# A nanobody against a halobacterial F5/8 type C domain protein

The target is an F5/8 type C domain-containing protein from Halobacteria, and the sequence used may be one domain of it.

Target sequence: MTRSVHTDEKTVDVTQSGVIDGTELEISKQELVALRTTENDAVTGDPEITLQASIDGTNWMDVATATGLELEILKEVPDPKVRATVSATASAGTLTLWISAL

Starting nanobody: QVQLVESGGGLVQAGGSLRLSCTASGRGISTFLMAWFRQAPGKEREFLATVLWRKGTTYYMDSVKGRFTISRDKGKNTVYLQMDSLKPEDTAVYYCTAEVDESPGQFYWGQGTQVTVSS

Structure prediction before any mutation:
């Protein structure tokens, strides 16, 4: 059966770079990852979100990157773990972010 | 709430074609993606293809790549699955599913449409 996995809705402070808390997902039974954002608090700048993948939960590789306020990433990820990072910051604002896998 | 209605299934000879449709309805929904799955008797539901709604980005499983084409009509909130070069192994109930911006991570499902490919 198509048991999808997903993060809860996350408010992302795009003025801070690094791993976005609560976005790590186990995807060992899924092959396709969707990440999306919408603007929450008004954003000043061009933030960049990167989807990362890992085999072991310690070593992470960038697998897809997008910029903008209403981002959509769709990526086949064979590794069992994914997470999101802010890889380029804005000067103000927040996004709402979700990750799902199917 | 989101309701999905599939149509277009039926009986077809091997080598033939069918086009499935699935319309999503509900007040105030913003579709994020729609996808097609199928389930043959005694087997688990199998993912086939998906399309992201705003940009139309598609992804296909290797088993159907080149034979099936997913597309969408944003104005009708409808996704299609064009199935060409059908094989008896494609016999299954085909389901559409949708994820909407208002309920992230929740997939809504249709009731399914039967496709039977005779040899």

The site is mostly strand surface, where the target's Leu32, Leu74, Trp98 and Leu102 lie among charged residues such as Arg36 and Glu72, bordered by its N-terminal segment. Numbering is sequential along each chain rather than by an antibody scheme.

All structures and outcomes here were predicted by a model, and none was measured. Each variant was made from, and compared with, the template, meaning the best design up to that point. All mutations were in the binder.

## The CDR3 and CDR2 loops

Mutating glycine 105 to proline in CDR3 strengthened the predicted interface. Glycine had grazed the target's Ser4, His6 and Arg36, and proline only brushed its Thr7 and Trp98. The pose shifted, however, bringing binder Phe32 onto target Trp98 and binder Leu33 onto target Leu102. Proline may have helped by stiffening the loop. This variant became the template.

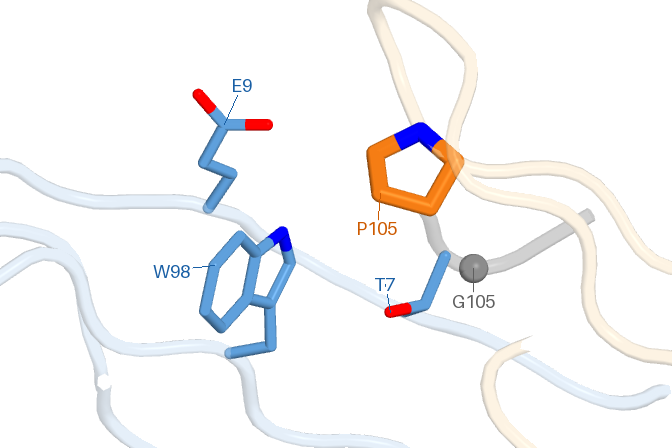
Glycine 105 to proline near target Thr7, Glu9 and Trp98, with the old binder laid onto the new pose, the old side chain gray, the new one orange and the target blue. Throughout, dashed lines are the polar contacts of just the one model drawn; some don't hold up in repeat predictions, and the text doesn't count them.

For arginine 54 to glutamate with proline 105 to histidine, predicted binding decreased. In CDR2, Arg54 had formed salt bridges with target Glu70 and Glu72, whereas glutamate put a like charge beside them and made little contact. Histidine hydrogen-bonded to target Trp98, but binder Glu99 lost its salt bridge to target Arg36. Either mutation could have been responsible.

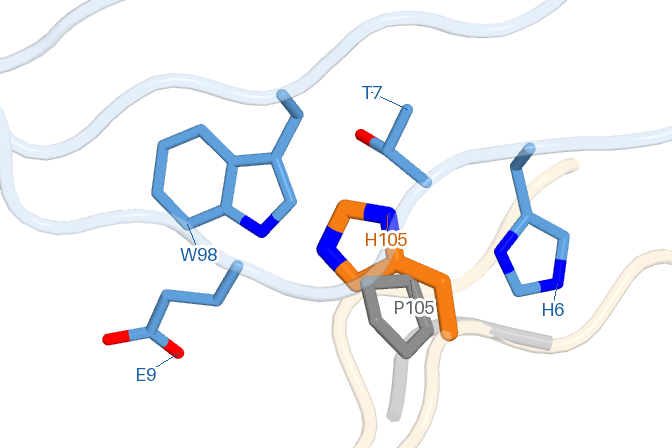
Proline 105 to histidine beside target His6, Thr7, Glu9 and Trp98.

Taken on its own, leucine 52 to asparagine appeared to disfavor binding strongly in the model. This CDR2 leucine had rested on target Glu72 and Leu74, and the variant could not be placed reliably. A polar amide was probably a poor substitute for that nonpolar packing.

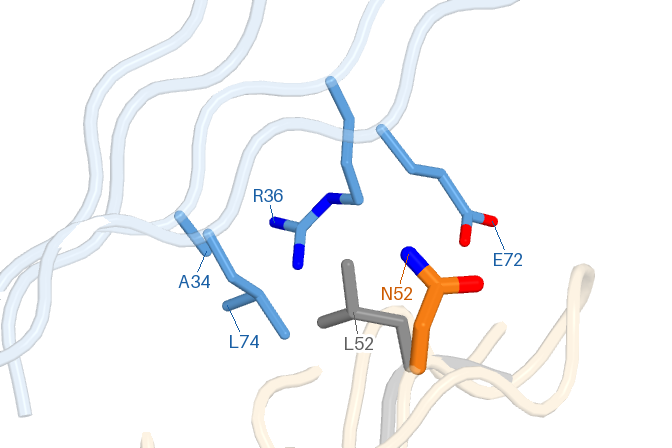
Leucine 52 to asparagine, laid onto the earlier pose, near target Ala34, Arg36, Glu72 and Leu74.

The model found that tyrosine 59 to tryptophan with aspartate 101 to arginine strengthened the interface. In CDR2, tyrosine had packed against target Leu32 and hydrogen-bonded to Glu76, while the broader tryptophan lay against both. In CDR3, arginine packed against target Trp98, which aspartate had only grazed. Both plausibly added buried surface, though their shares could not be separated. Both entered the template.

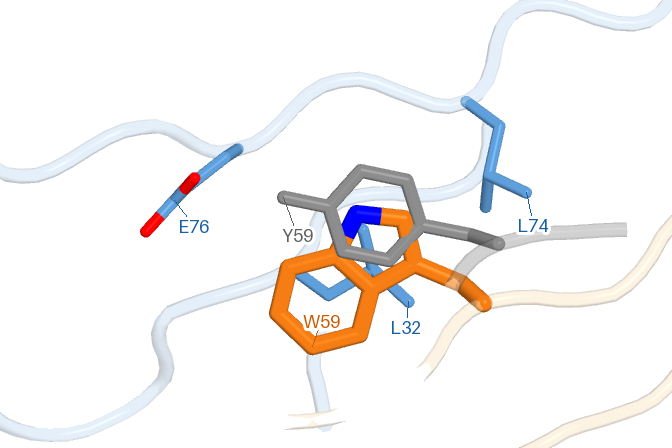
Tyrosine 59 to tryptophan against target Leu32, Leu74 and Glu76.

## Around the target's Leu102 and Arg36

With leucine 33 to tyrosine and arginine 54 to histidine, predicted binding fell sharply. In CDR1, tyrosine kept leucine's contact with target Leu102 and added a hydrogen bond to Ser4. Histidine exchanged the salt bridge with target Glu72 for hydrogen bonds to Glu70 and Glu72. The pose shifted and binder Glu99 lost target Thr7 and Arg36, so the new bonds may have come at the expense of better ones.

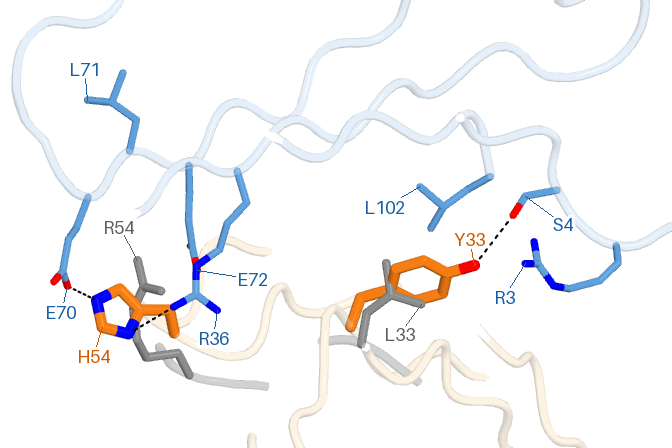
Arginine 54 to histidine and leucine 33 to tyrosine, with target Ser4, Arg36, Glu70, Glu72 and Leu102.

Together, threonine 58 to isoleucine and phenylalanine 107 to asparagine appeared to disfavor modelled binding heavily. Position 58 in CDR2 went from no stable contact to a slight touch on target Leu74. In CDR3, the ring's packing on target Val5 and Thr7 gave way to a hydrogen bond with Ser4, and binder Trp109 also left target Val5. The lost packing seemed the likelier cause.

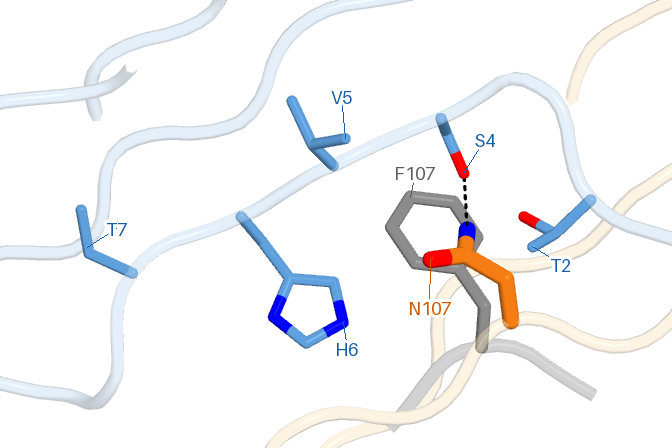
Phenylalanine 107 to asparagine along target Ser4, Val5, His6 and Thr7.

According to the model, leucine 33 to methionine with glutamate 99 to threonine greatly weakened the interface, and no dependable pose emerged. Leu33 had contacted target Leu102, while Glu99 in CDR3 had hydrogen-bonded to target Thr7 and Ser100 and paired with Arg36. Short, neutral threonine cannot form that salt bridge, though methionine may also have contributed.

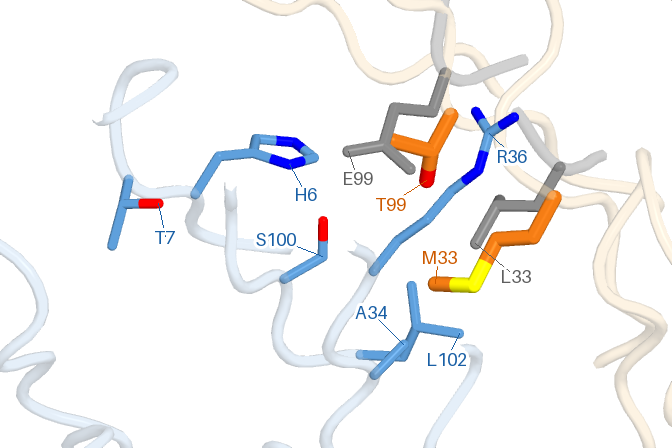
Glutamate 99 to threonine and leucine 33 to methionine near target Thr7, Arg36, Ser100 and Leu102.

## CDR3 along the target's N-terminal segment

For phenylalanine 107 to tryptophan, predicted binding went down. The larger ring kept target Val5, reached Leu102 and hydrogen-bonded to Thr7 where phenylalanine had packed. These contacts did not explain the decline.

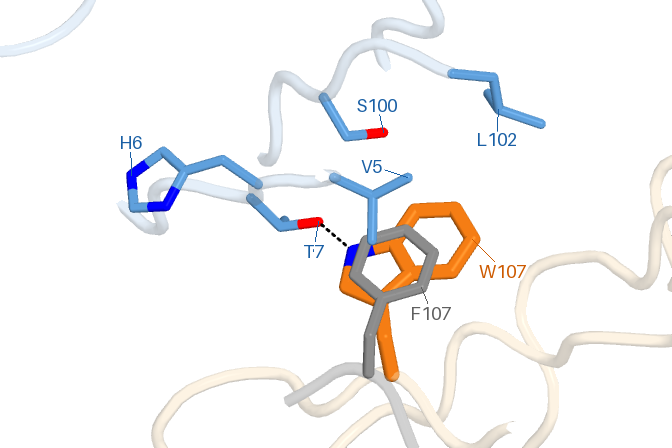
Phenylalanine 107 to tryptophan among target Val5, His6, Thr7, Ser100 and Leu102.

As a pair, arginine 101 to glutamine and proline 105 to isoleucine were predicted to disfavor binding. Glutamine still lay on target Trp98. Proline had by now settled against target Thr7, Asp8, Glu9 and Trp98, whereas isoleucine met His6 and Trp98. Binder Phe37 and Phe107 lost target Val5, and binder Glu99 lost its bond to target Thr7, suggesting a looser fit along this segment.

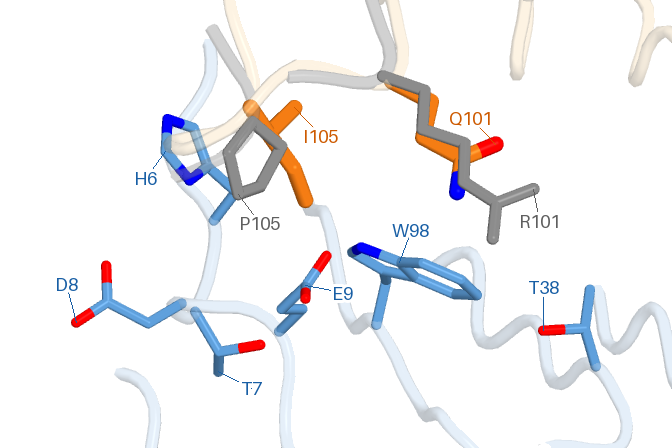
Proline 105 to isoleucine and arginine 101 to glutamine near target His6, Thr7, Asp8, Glu9 and Trp98.

Proline 105 to glutamine also weakened the modelled interface. Glutamine hydrogen-bonded to target Asp8 and, through the backbone, to His6, but proline's packing was gone and the same Val5 and Thr7 contacts disappeared. This single mutation supported the idea that proline held CDR3 in a useful shape.

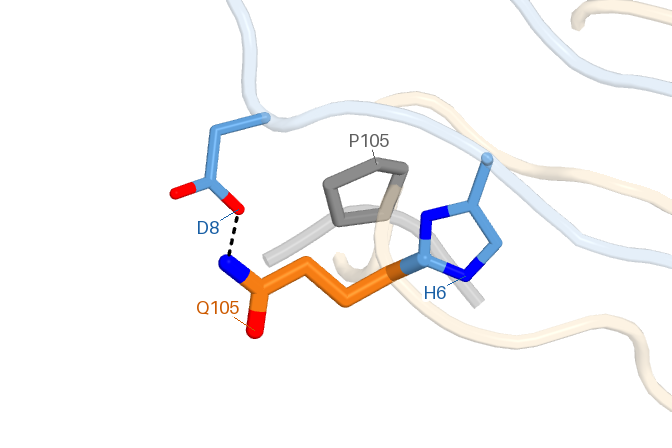
Proline 105 to glutamine beside target His6 and Asp8, with the old binder laid onto the new pose.

## Across the strand face

With phenylalanine 32 to asparagine in CDR1, predicted binding rose sharply. Phenylalanine had pressed on target Arg36 and Trp98, and asparagine kept only Trp98. Binder Leu52 now reached target Arg36, while binder Arg54 and Lys55 gained contacts with target Glu70. Removing the bulky ring may have let CDR2 settle closer. This variant became the template.

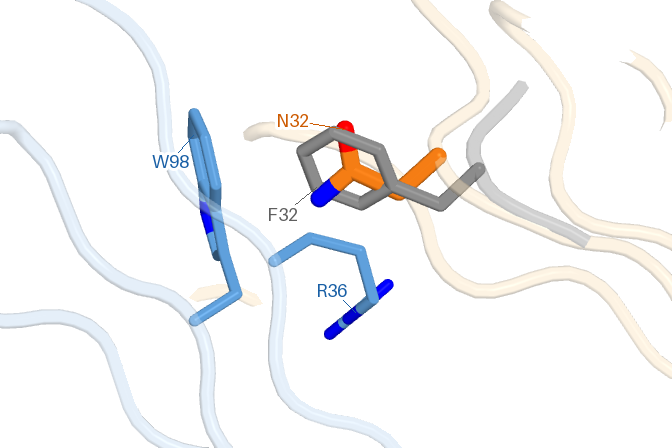
Phenylalanine 32 to asparagine next to target Arg36 and Trp98.

By itself, threonine 50 to valine in CDR2 appeared binding-neutral in the model. Threonine had skimmed target Leu32 and Leu102, and the similarly sized valine packed against Leu102 to no clear benefit. The template kept threonine.

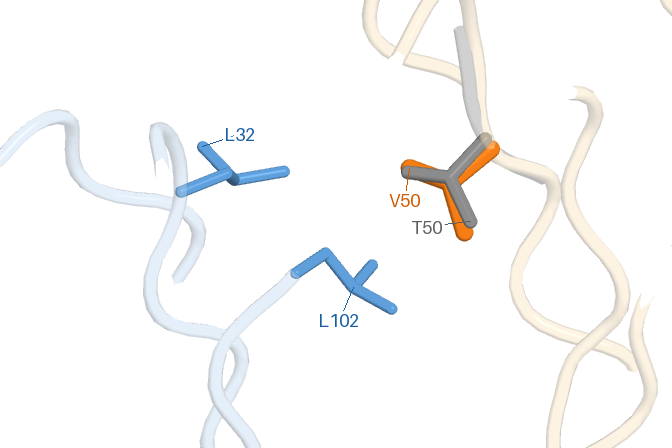
Threonine 50 to valine near target Leu32 and Leu102.

The model judged that tryptophan 59 to isoleucine with proline 105 to leucine greatly weakened the interface. Isoleucine retained target Leu32 and Leu74 but not Glu76. Leucine met target His6, Glu9 and Trp98 but gave up Thr7 and Asp8, and binder Glu99 again lost its bond to target Thr7. Both losses may have mattered.

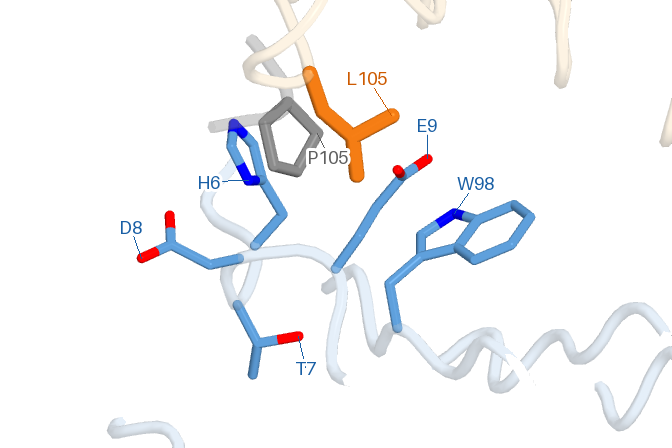
Proline 105 to leucine beside target His6, Thr7, Asp8, Glu9 and Trp98.

For phenylalanine 107 to tyrosine, predicted binding decreased. Phenylalanine had nestled among target Val5, His6, Thr7, Ser100 and Leu102, while tyrosine touched Ser4, His6 and Leu102. The binder's framework Phe37 also lost target Val5 and Leu102. As with tryptophan, a larger and more polar ring seemed to fit less well.

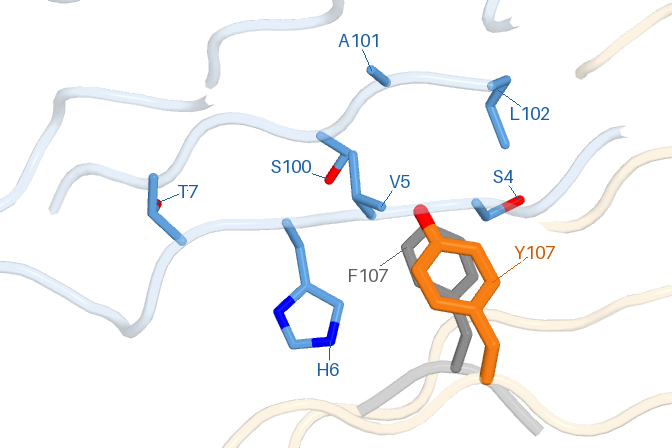
Phenylalanine 107 to tyrosine among target Ser4, Val5, His6, Thr7, Ser100 and Leu102.

## CDR2 around the target's Leu74

Alone, tryptophan 59 to valine appeared strongly unfavorable for modelled binding. Like isoleucine, valine touched target Leu32 and Leu74 but fell short of Glu76. Binder Met61 picked up that contact, yet the position seemed to need a broad ring.

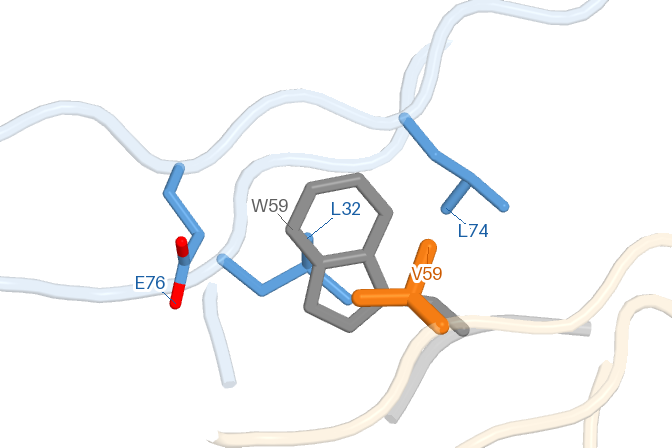
Tryptophan 59 to valine against target Leu32, Leu74 and Glu76.

In the model, threonine 57 to valine greatly weakened the interface. Threonine had hydrogen-bonded to target Glu72, whereas valine packed on Leu74. Since the two are nearly the same shape, the missing hydroxyl was the likely reason.

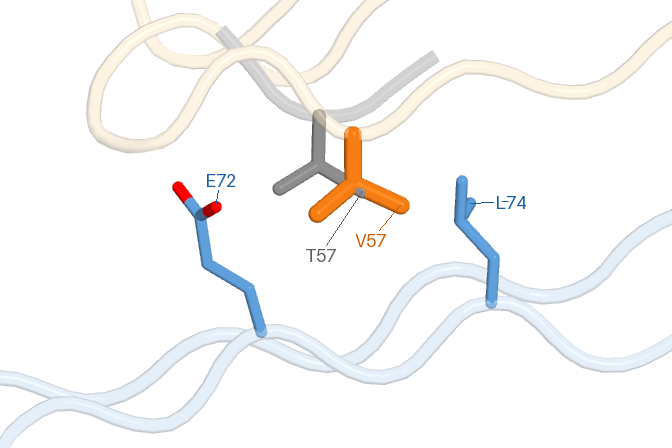
Threonine 57 to valine near target Glu72 and Leu74.

## Side chains facing the target's C-terminal strand

With leucine 33 to threonine, predicted binding dropped steeply. Threonine hydrogen-bonded to target Arg36 but abandoned Leu102, and binder Leu52 lost its own contact with target Arg36. New salt bridges elsewhere did not compensate, suggesting that leucine's nonpolar fit mattered more.

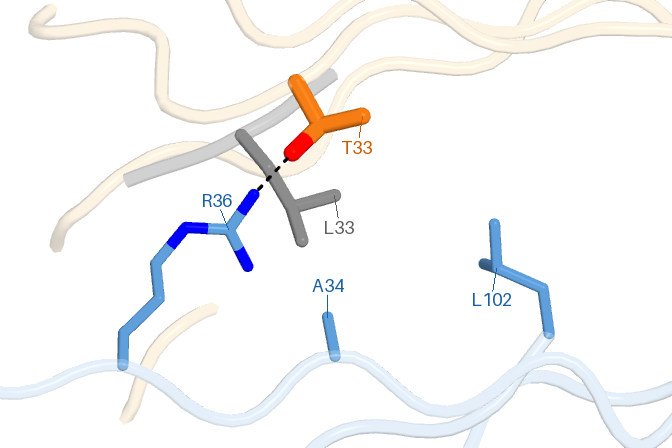
Leucine 33 to threonine near target Ala34, Arg36 and Leu102.

Combined, leucine 33 to threonine and glutamate 99 to leucine appeared to disfavor binding severely in the model, which found no trustworthy pose. Leucine could not reproduce glutamate's bonds to target Thr7, Ser100 and Arg36. Threonine had already been costly alone, so the effect at position 99 remained uncertain.

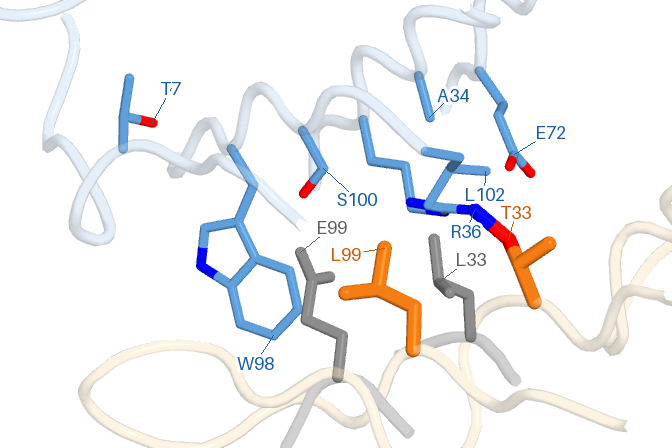
Glutamate 99 to leucine and leucine 33 to threonine near target Thr7, Arg36, Ser100 and Leu102.

Threonine 58 to arginine with phenylalanine 107 to leucine left the predicted interface much weaker. Threonine had only brushed target Leu74, and arginine found no lasting partner. Leucine gave up all of the ring's packing and merely grazed target Ser4, while binder Glu99 lost target Thr7. Position 107 was the likelier cause, though it was not isolated.

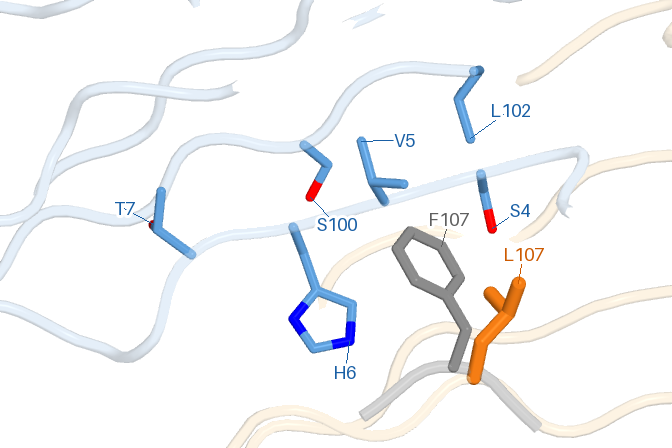
Phenylalanine 107 to leucine near target Ser4, Val5, His6, Thr7, Ser100 and Leu102.

## The whole interface

The best design carried phenylalanine 32 to asparagine, tyrosine 59 to tryptophan, aspartate 101 to arginine and glycine 105 to proline. It ranked far above the starting nanobody, with a confidently predicted interface.

Final sequence: QVQLVESGGGLVQAGGSLRLSCTASGRGISTNLMAWFRQAPGKEREFLATVLWRKGTTWYMDSVKGRFTISRDKGKNTVYLQMDSLKPEDTAVYYCTAEVRESPPQFYWGQGTQVTVSS

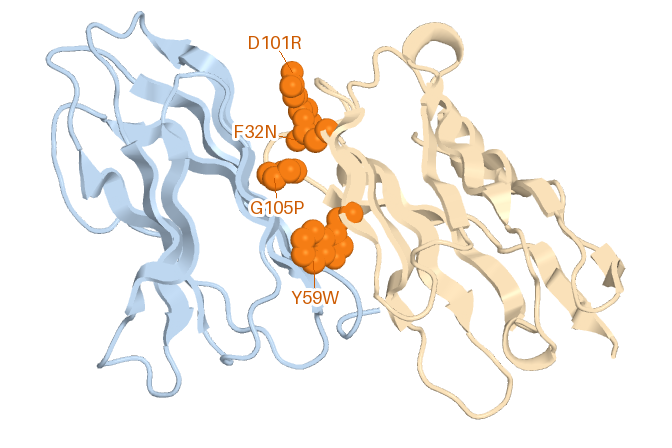
The final complex, with the target pale blue, the binder pale orange and the side chains that differ from the start as orange spheres.

The predictions favored closely fitted nonpolar side chains: binder Leu33 on target Leu102, binder Leu52 across target Arg36, Glu72 and Leu74, and binder Trp59 over target Leu32, Leu74 and Glu76. In CDR3, they favored Pro105 against the target's Thr7 to Glu9 stretch and Phe107 between its Val5 and Leu102. Beside target Trp98, binder position 32 did better with a small amide than with a ring.

Among polar contacts, the predictions favored the hydroxyl of binder Thr57 at target Glu72. They also leaned toward binder Glu99 at target Arg36, binder Arg54 by target Glu70 and binder Arg101 on target Trp98, although these positions were changed only alongside others. They argued against small polar residues at binder positions 33 and 52, shrinking 59, replacing Pro105 or Phe107, and trading established packing for a new hydrogen bond.